# Nanobody mutations against a TipAS antibiotic-recognition domain

The target was a TipAS antibiotic-recognition domain-containing protein from Eubacteriales.

Target sequence: MKGIVEQTELLTKHLTADLSRDTASPEVQEAVSNLIAFCEENNKGIDMGENYWPFTAESYQSNPIYIEVNDRKYGVGASKFIGNAIKEYIDRR

Starting nanobody, numbered sequentially rather than by an antibody scheme: QVQLQESGGGLVQAGGSLRLSCAASGSIVVVNNLTWYRQAPGKQREWVATMISERSIKYASSVEGRFTLSRDNAKNTVYLQMNSLKPEDTAVYYCNLKRFFADYWGQGTQVTVSS

Co-folded model of the target and the binder:
Amino acid sequence: MKGIVEQTELLTKHLTADLSRDTASPEVQEAVSNLIAFCEENNKGIDMGENYWPFTAESYQSNPIYIEVNDRKYGVGASKFIGNAIKEYIDRR
Amino acid sequence: QVQLQESGGGLVQAGGSLRLSCAASGSIVVVNNLTWYRQAPGKQREWVATMISERSIKYASSVEGRFTLSRDNAKNTVYLQMNSLKPEDTAVYYCNLKRFFADYWGQGTQVTVSS
């Protein structure tokens, strides 16, 4: 049985499997939607506020520590790719 | 893995002040949001304040001007200074840290404001 952190990492690895893809593509948007849905399910019943996802995207795009950690873990450019995918997802809602 | 411990709650008369603390077992530098929520009996947990970055803090309209959110990275601690307290502020206050796509929650600290 996988814990929340392990499942989150697996979904993130799936999202970042091919960083050459367009973040707007159906494959990337499905992957990021699954990750977001898992996160929201884990916080079920709580209104996290309207800034929750926009600032998550901003951190992945611009926070140097986020970039360093995620790029080391998922590949060069992965952090910005994740942030761009979240931003694209938010923009379509 | 981050564990959170809230403290600083208690009983205070209306108009009084309290400072809540949220101590983390790990670094709080690698988080998206540092957030306080509160839950009064029989109500849904509601958002109070979020530090999005060291220079970007948002407050619920019901607490703006009265509550101040701050952090001490060296102590891995988040503070909520609550001034001009009202009976409506009575609730259990919860600290939340978001690290990537994972949220960490404390067990809560009770704040009771008597009239």

All structures and outcomes here were computed, and none was confirmed by experiment.

1. N32M/F100T was made from the starting nanobody, the first reference. Binder N32 had grazed target Y66, while F100 in CDR3 lay against target Y60, Y66, V69 and N70 and hydrogen-bonded to Y66 through its backbone. Computed binding went down sharply. No reliable pose emerged, possibly because small, polar threonine could not replace a ring in this aromatic patch, though N32M may have contributed.

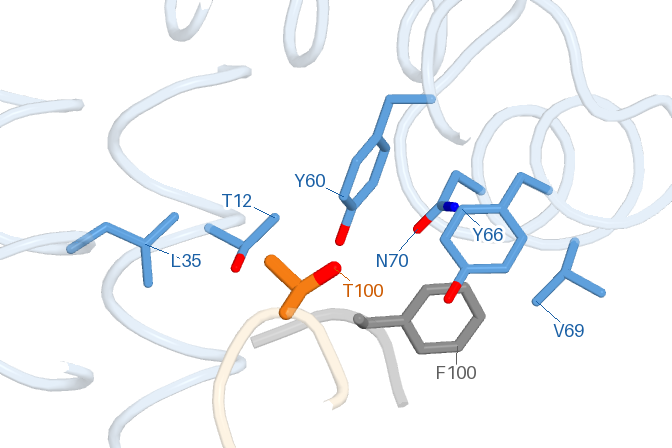
F100T, with the old side chain gray, the new one orange, and target residues including Y60, Y66 and V69 blue. In every panel, a dashed line is a polar contact in that particular model; some don't hold up in repeat predictions, and the text doesn't count them.

2. N96M/D103R changed two CDR3 residues: N96 had brushed target M48, and D103 had hydrogen-bonded to target N43 and Y52. The pair was predicted to be strongly deleterious. The complex could not be modelled confidently; a long, positive arginine was probably a poor substitute for a short hydrogen-bond acceptor.

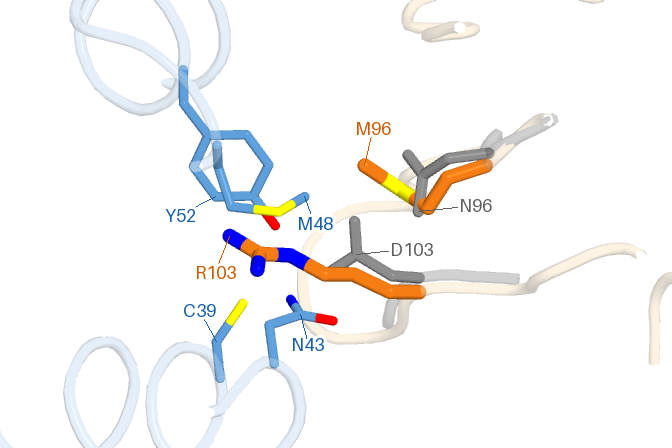
N96M/D103R on the reference pose, near target N43, M48 and Y52.

3. V30W/K98Y replaced a CDR1 valine resting on target I65 and a CDR3 lysine that hydrogen-bonded to target Y52 and lay along T56. This mutant was inferior by the score. It bound in a different modelled pose, with Y98 on target M1 and W30 skimming target F55, E58, S59 and N63. The original arrangement may have lacked room for one or both rings.

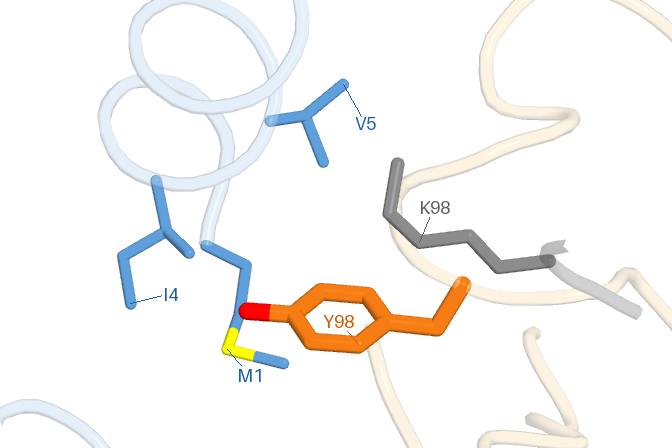
K98Y near target M1, I4 and V5, with the reference overlaid on the mutant's pose.

4. N32G/F100L altered the binder's light contact with target Y66 and its ring among target Y60, Y66, V69 and N70. The change was expected to hurt badly, and no dependable pose was found. A hydrophobic residue at 100 may not have been enough, or glycine may have loosened CDR1.

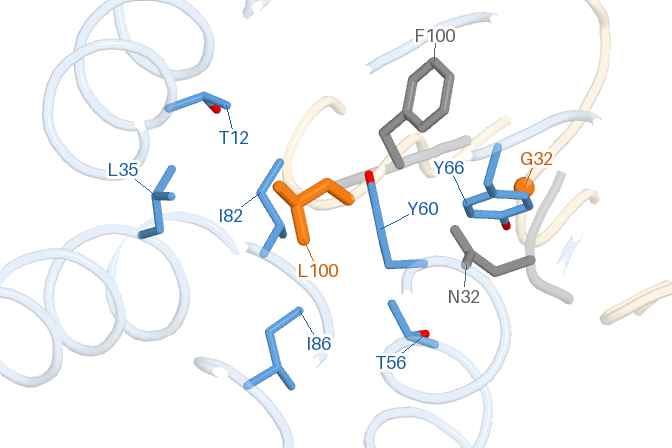
N32G/F100L with target T56, Y60 and Y66.

5. K58R changed a CDR2 lysine that had no consistent target contact. Computed binding went up, and this mutant became the reference. Binder R58 lay against target F55 and formed a salt bridge with target E58. Since the charge was unchanged, the gain likely came from arginine's reach and flat guanidinium group, which suit an acid next to an aromatic ring.

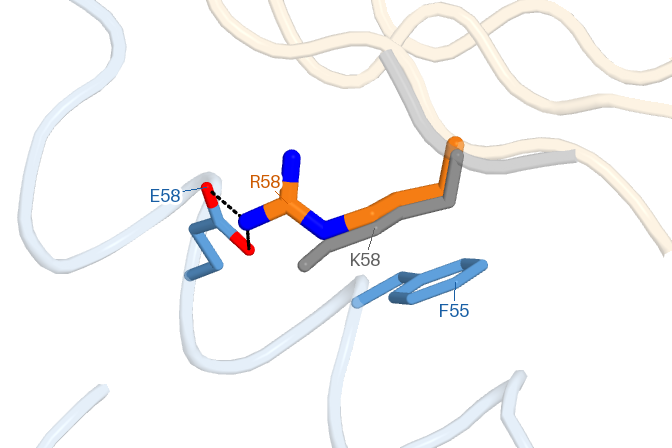
K58R near target F55 and E58, with the earlier binder overlaid on the mutant's pose.

6. N33G/D103Y replaced two hydrogen-bonding residues: N33 in CDR1, paired with target Y66, and D103, paired with target N43 and Y52. It was predicted to be severely damaging. The nanobody could not be placed reliably, plausibly because polar anchors in two loops were removed together.

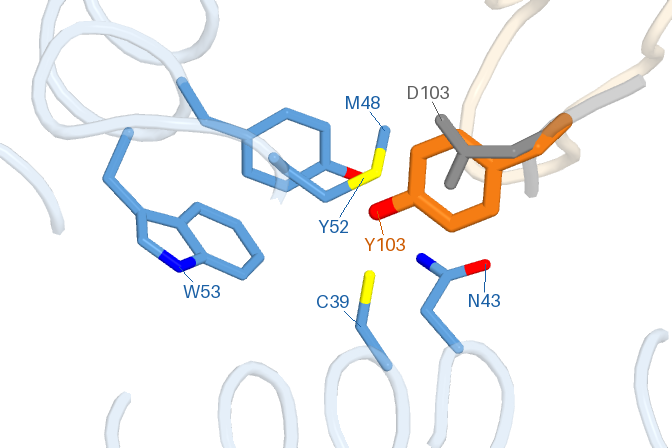
D103Y on the reference pose, near target N43, Y52 and W53.

7. S56D/F101Y involved a CDR2 serine hydrogen-bonded to target E58 and a CDR3 phenylalanine enclosed by target T8, L35, C39, W53, Y60, I82 and I86. Computed binding fell steeply, leaving no trustworthy pose. Aspartate could have repelled target E58, and the tyrosine hydroxyl could have been costly to bury in this largely nonpolar pocket.

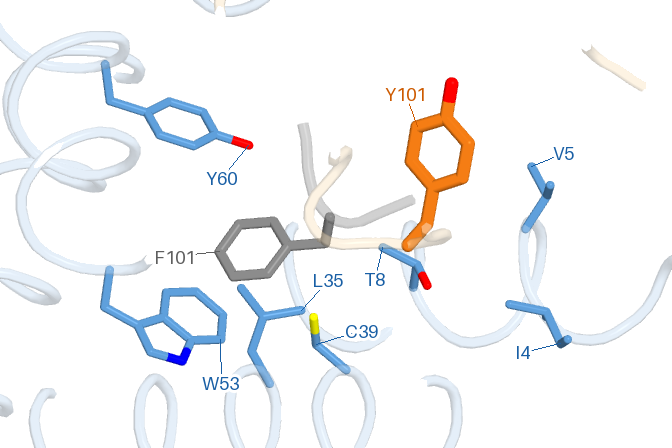
F101Y among target T8, L35, W53 and Y60.

8. S56R/R99I changed the same serine beside target E58, plus a CDR3 arginine with no stable contact. The mutant was predicted to be deleterious. R56 formed a salt bridge with target E58 and I99 grazed target Y66, but binder I52 lost its contact with target S59 and its backbone hydrogen bond to target N63. Those losses may have outweighed a bridge to an acid that R58 already served.

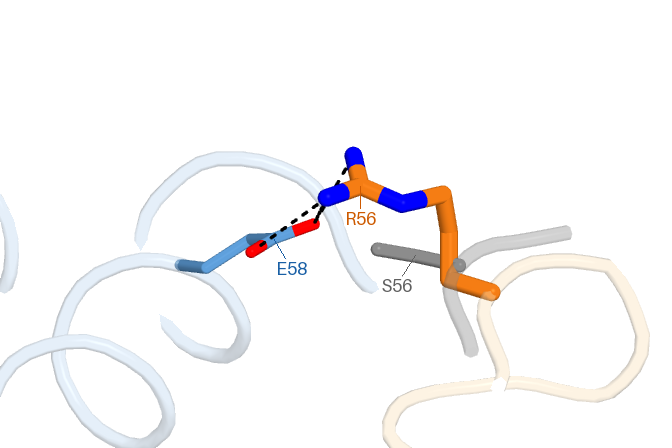
S56R beside target E58.

9. F100Y added a hydroxyl to the binder ring lying against target Y60, Y66, V69 and N70. Computed binding went down. Y100 kept the other contacts but lost V69 and the backbone hydrogen bond to Y66, suggesting that in this loop the hydroxyl shifted how the residue sat.

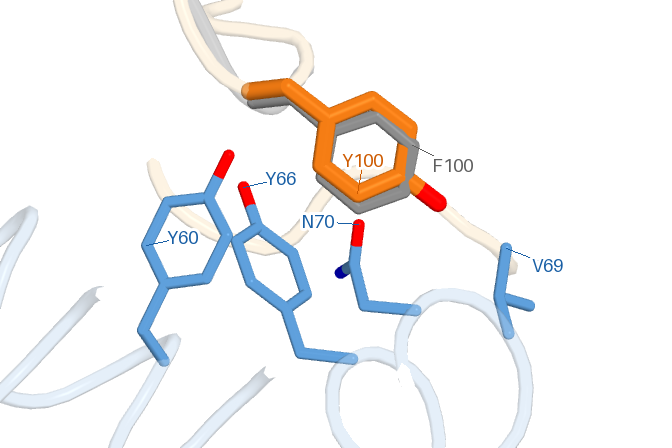
F100Y with target Y60, Y66, V69 and N70.

10. I52Y/F100Y combined that mutation with one in CDR2, where I52 touched target F55, E58 and S59 and made a backbone hydrogen bond to target N63. It was far inferior by the score and gave no credible pose. The drop exceeded that of F100Y alone, so tyrosine was probably too bulky at 52.

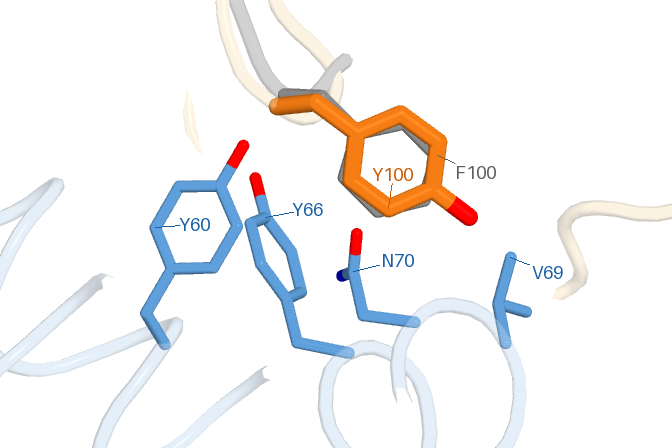
The F100Y site of this mutant, beside target Y60, Y66, V69 and N70.

11. K98H/F100Y paired the same tyrosine with a change to the lysine on target Y52 and T56. The combination was predicted to be neutral and was not carried forward. H98 hydrogen-bonded to both of those residues, and through its backbone to target Y66, while Y100 touched target Y66, V69 and N70. Histidine's added bonds apparently offset the cost of F100Y.

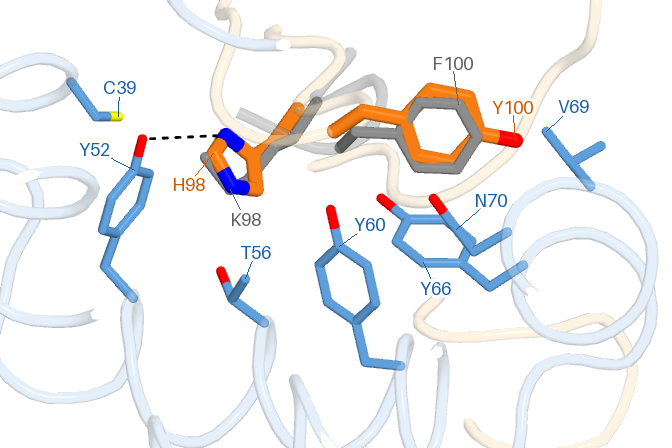
K98H/F100Y with target Y52, T56, Y66 and V69.

12. T50G/I52V shortened two CDR2 side chains resting on target F55, with I52 also reaching target E58 and S59. This was expected to hurt considerably. G50 scarcely reached F55 and V52 lost S59, although framework W47 gained contact with target N51. Thinner packing around F55, or glycine's flexibility, could explain the loss.

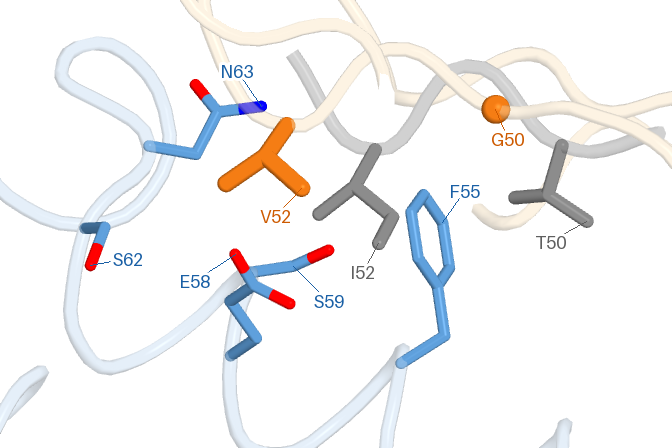
T50G/I52V near target F55, E58, S59 and N63.

13. R58W/F101Y replaced the arginine on target F55 and E58 and the phenylalanine in the pocket around target L35 and W53. Computed binding dropped sharply, and the pose was uncertain. Tryptophan could not supply the salt bridge, and the pocket may again have disfavored a hydroxyl.

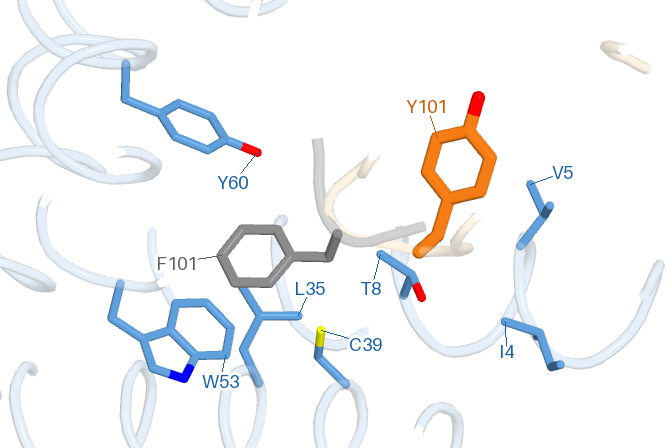
F101Y on the reference pose, among target L35, C39, W53 and Y60.

14. D103N swapped the binder carboxylate bonded to target N43 and Y52 for a similarly sized amide. It was predicted to be damaging. N103 kept only the hydrogen bond to Y52, and binder K98 moved its own bond from target Y52 to T56. The carboxylate therefore seemed to organize a small polar network that shape alone could not maintain.

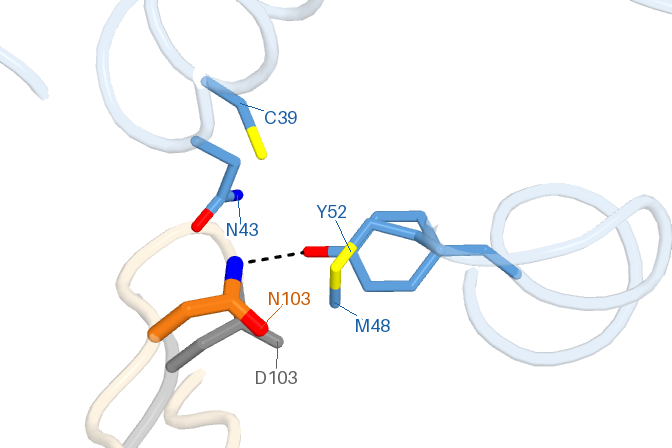
D103N with target N43, M48 and Y52.

15. R58E/K98E reversed two binder charges, one paired with target E58 and one hydrogen-bonded to target Y52. The mutant was predicted to be highly deleterious, with no convincing pose. Repulsion was a likely cause, since one new glutamate would face target E58 and the other would share Y52 with binder D103.

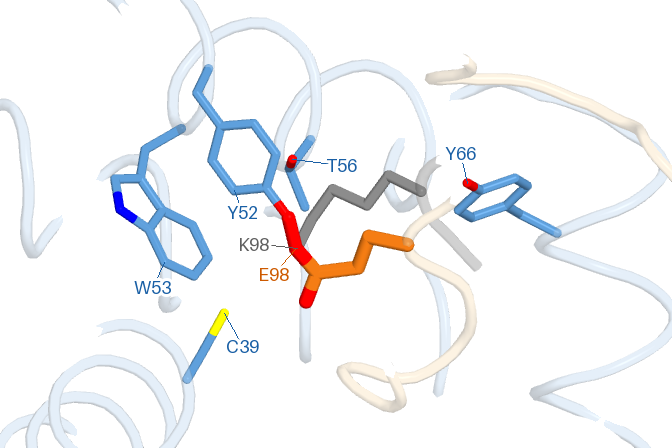
K98E near target Y52, W53 and T56.

16. I52L/A102L changed the isoleucine on target F55, E58 and S59 and a CDR3 alanine without a lasting contact. It was predicted to be beneficial and became the reference, retaining K58R. L102 reached target V5 and T8, while L52 kept F55 and the backbone bond to target N63. Binder V31 gained target Y66, but V30 left target I65 and S56 lost its hydrogen bond to target E58. New packing on the target's N-terminal helix was a plausible source of the gain, though neither mutation was tested alone.

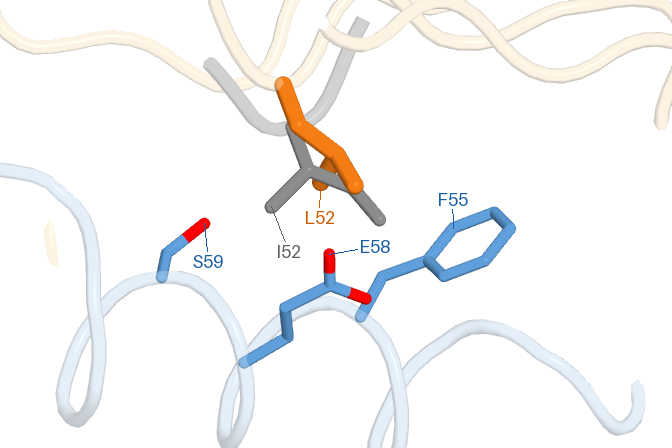
I52L beside target F55, E58 and S59.

17. S56A/F101Y altered a serine now only brushing target E58 and the ring held by target L35, W53, Y60, I82 and I86. Computed binding went far down, and no pose was reliable. With little contact to lose at 56, and the same result in all three mutants containing F101Y, the hydroxyl was the likelier cause.

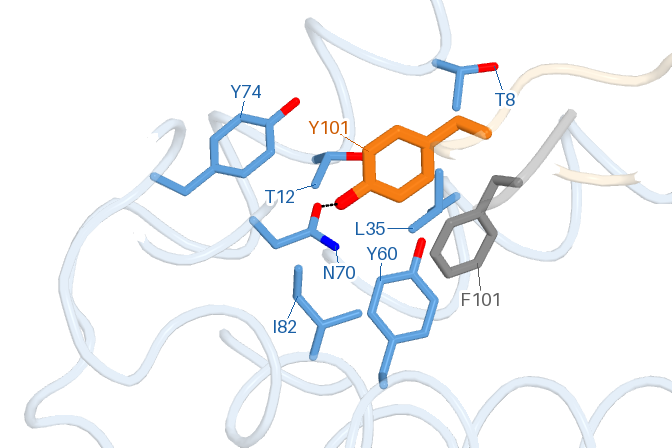
F101Y with target T8, L35, Y60 and I82.

18. F100Y/F101M changed adjacent CDR3 rings, one on target Y60, Y66, V69 and N70 and one in the nonpolar pocket. The mutant was superior by the score and became the reference. Y100 touched target Y66 and V69 without the backbone bond, M101 touched target L35, W53 and Y60, and binder V31 lost Y66. These reduced contacts did not explain the gain. Flexible methionine may have helped the loop accommodate Y100, which had been unfavorable alone in an earlier reference.

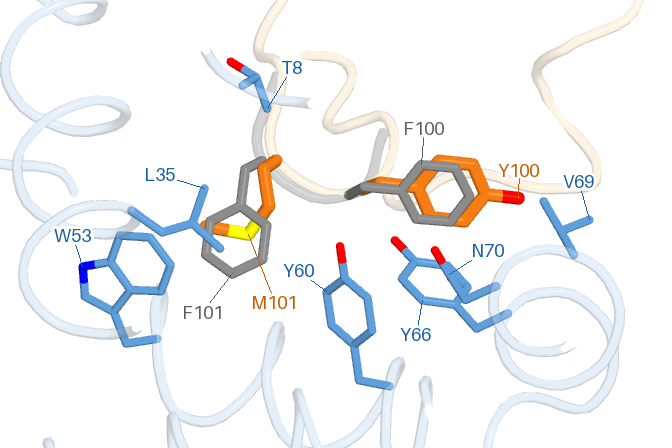
F100Y/F101M with target L35, W53, Y60, Y66 and V69.

The best design was mutant 18, carrying I52L/K58R/F100Y/F101M/A102L. Its computed binding was far above that of the starting nanobody, and its interface was modelled with confidence.

Final sequence: QVQLQESGGGLVQAGGSLRLSCAASGSIVVVNNLTWYRQAPGKQREWVATMLSERSIRYASSVEGRFTLSRDNAKNTVYLQMNSLKPEDTAVYYCNLKRYMLDYWGQGTQVTVSS

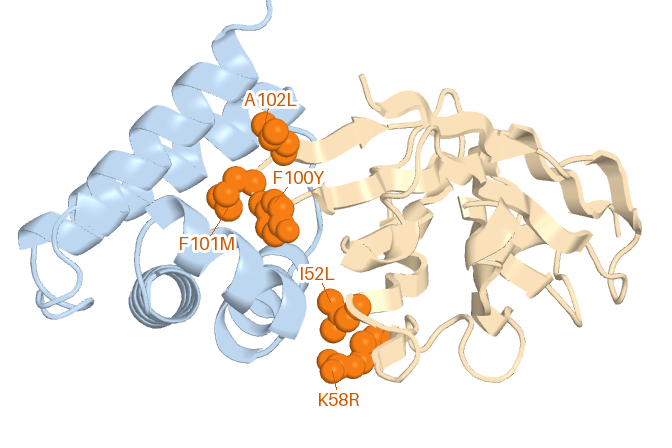
The whole final complex, with the target pale blue, the binder pale orange and the side chains that differ from the start as orange spheres.

The predictions favored a hydrophobic stretch in CDR3: an aromatic residue at 100 against target Y66 and V69, a nonpolar residue at 101 against target L35, W53 and Y60, and leucine at 102 against target V5 and T8. Tyrosine at 100 was part of a gain only alongside M101. On the polar side, they favored aspartate at 103 for target N43 and Y52, and a hydrogen-bond donor such as lysine or histidine at 98. In CDR2 they favored arginine at 58 opposite target E58, with T50 and leucine or isoleucine at 52 covering target F55. Framework Y37 and W105, never mutated, held target M48 in the modelled complex.

The predictions argued against removing the charge at binder position 103. On the evidence of paired mutations, they also disfavored tyrosine at 101 or 52, nonaromatic residues at 100, acids at 58 and 98, and smaller side chains at 50 and 52.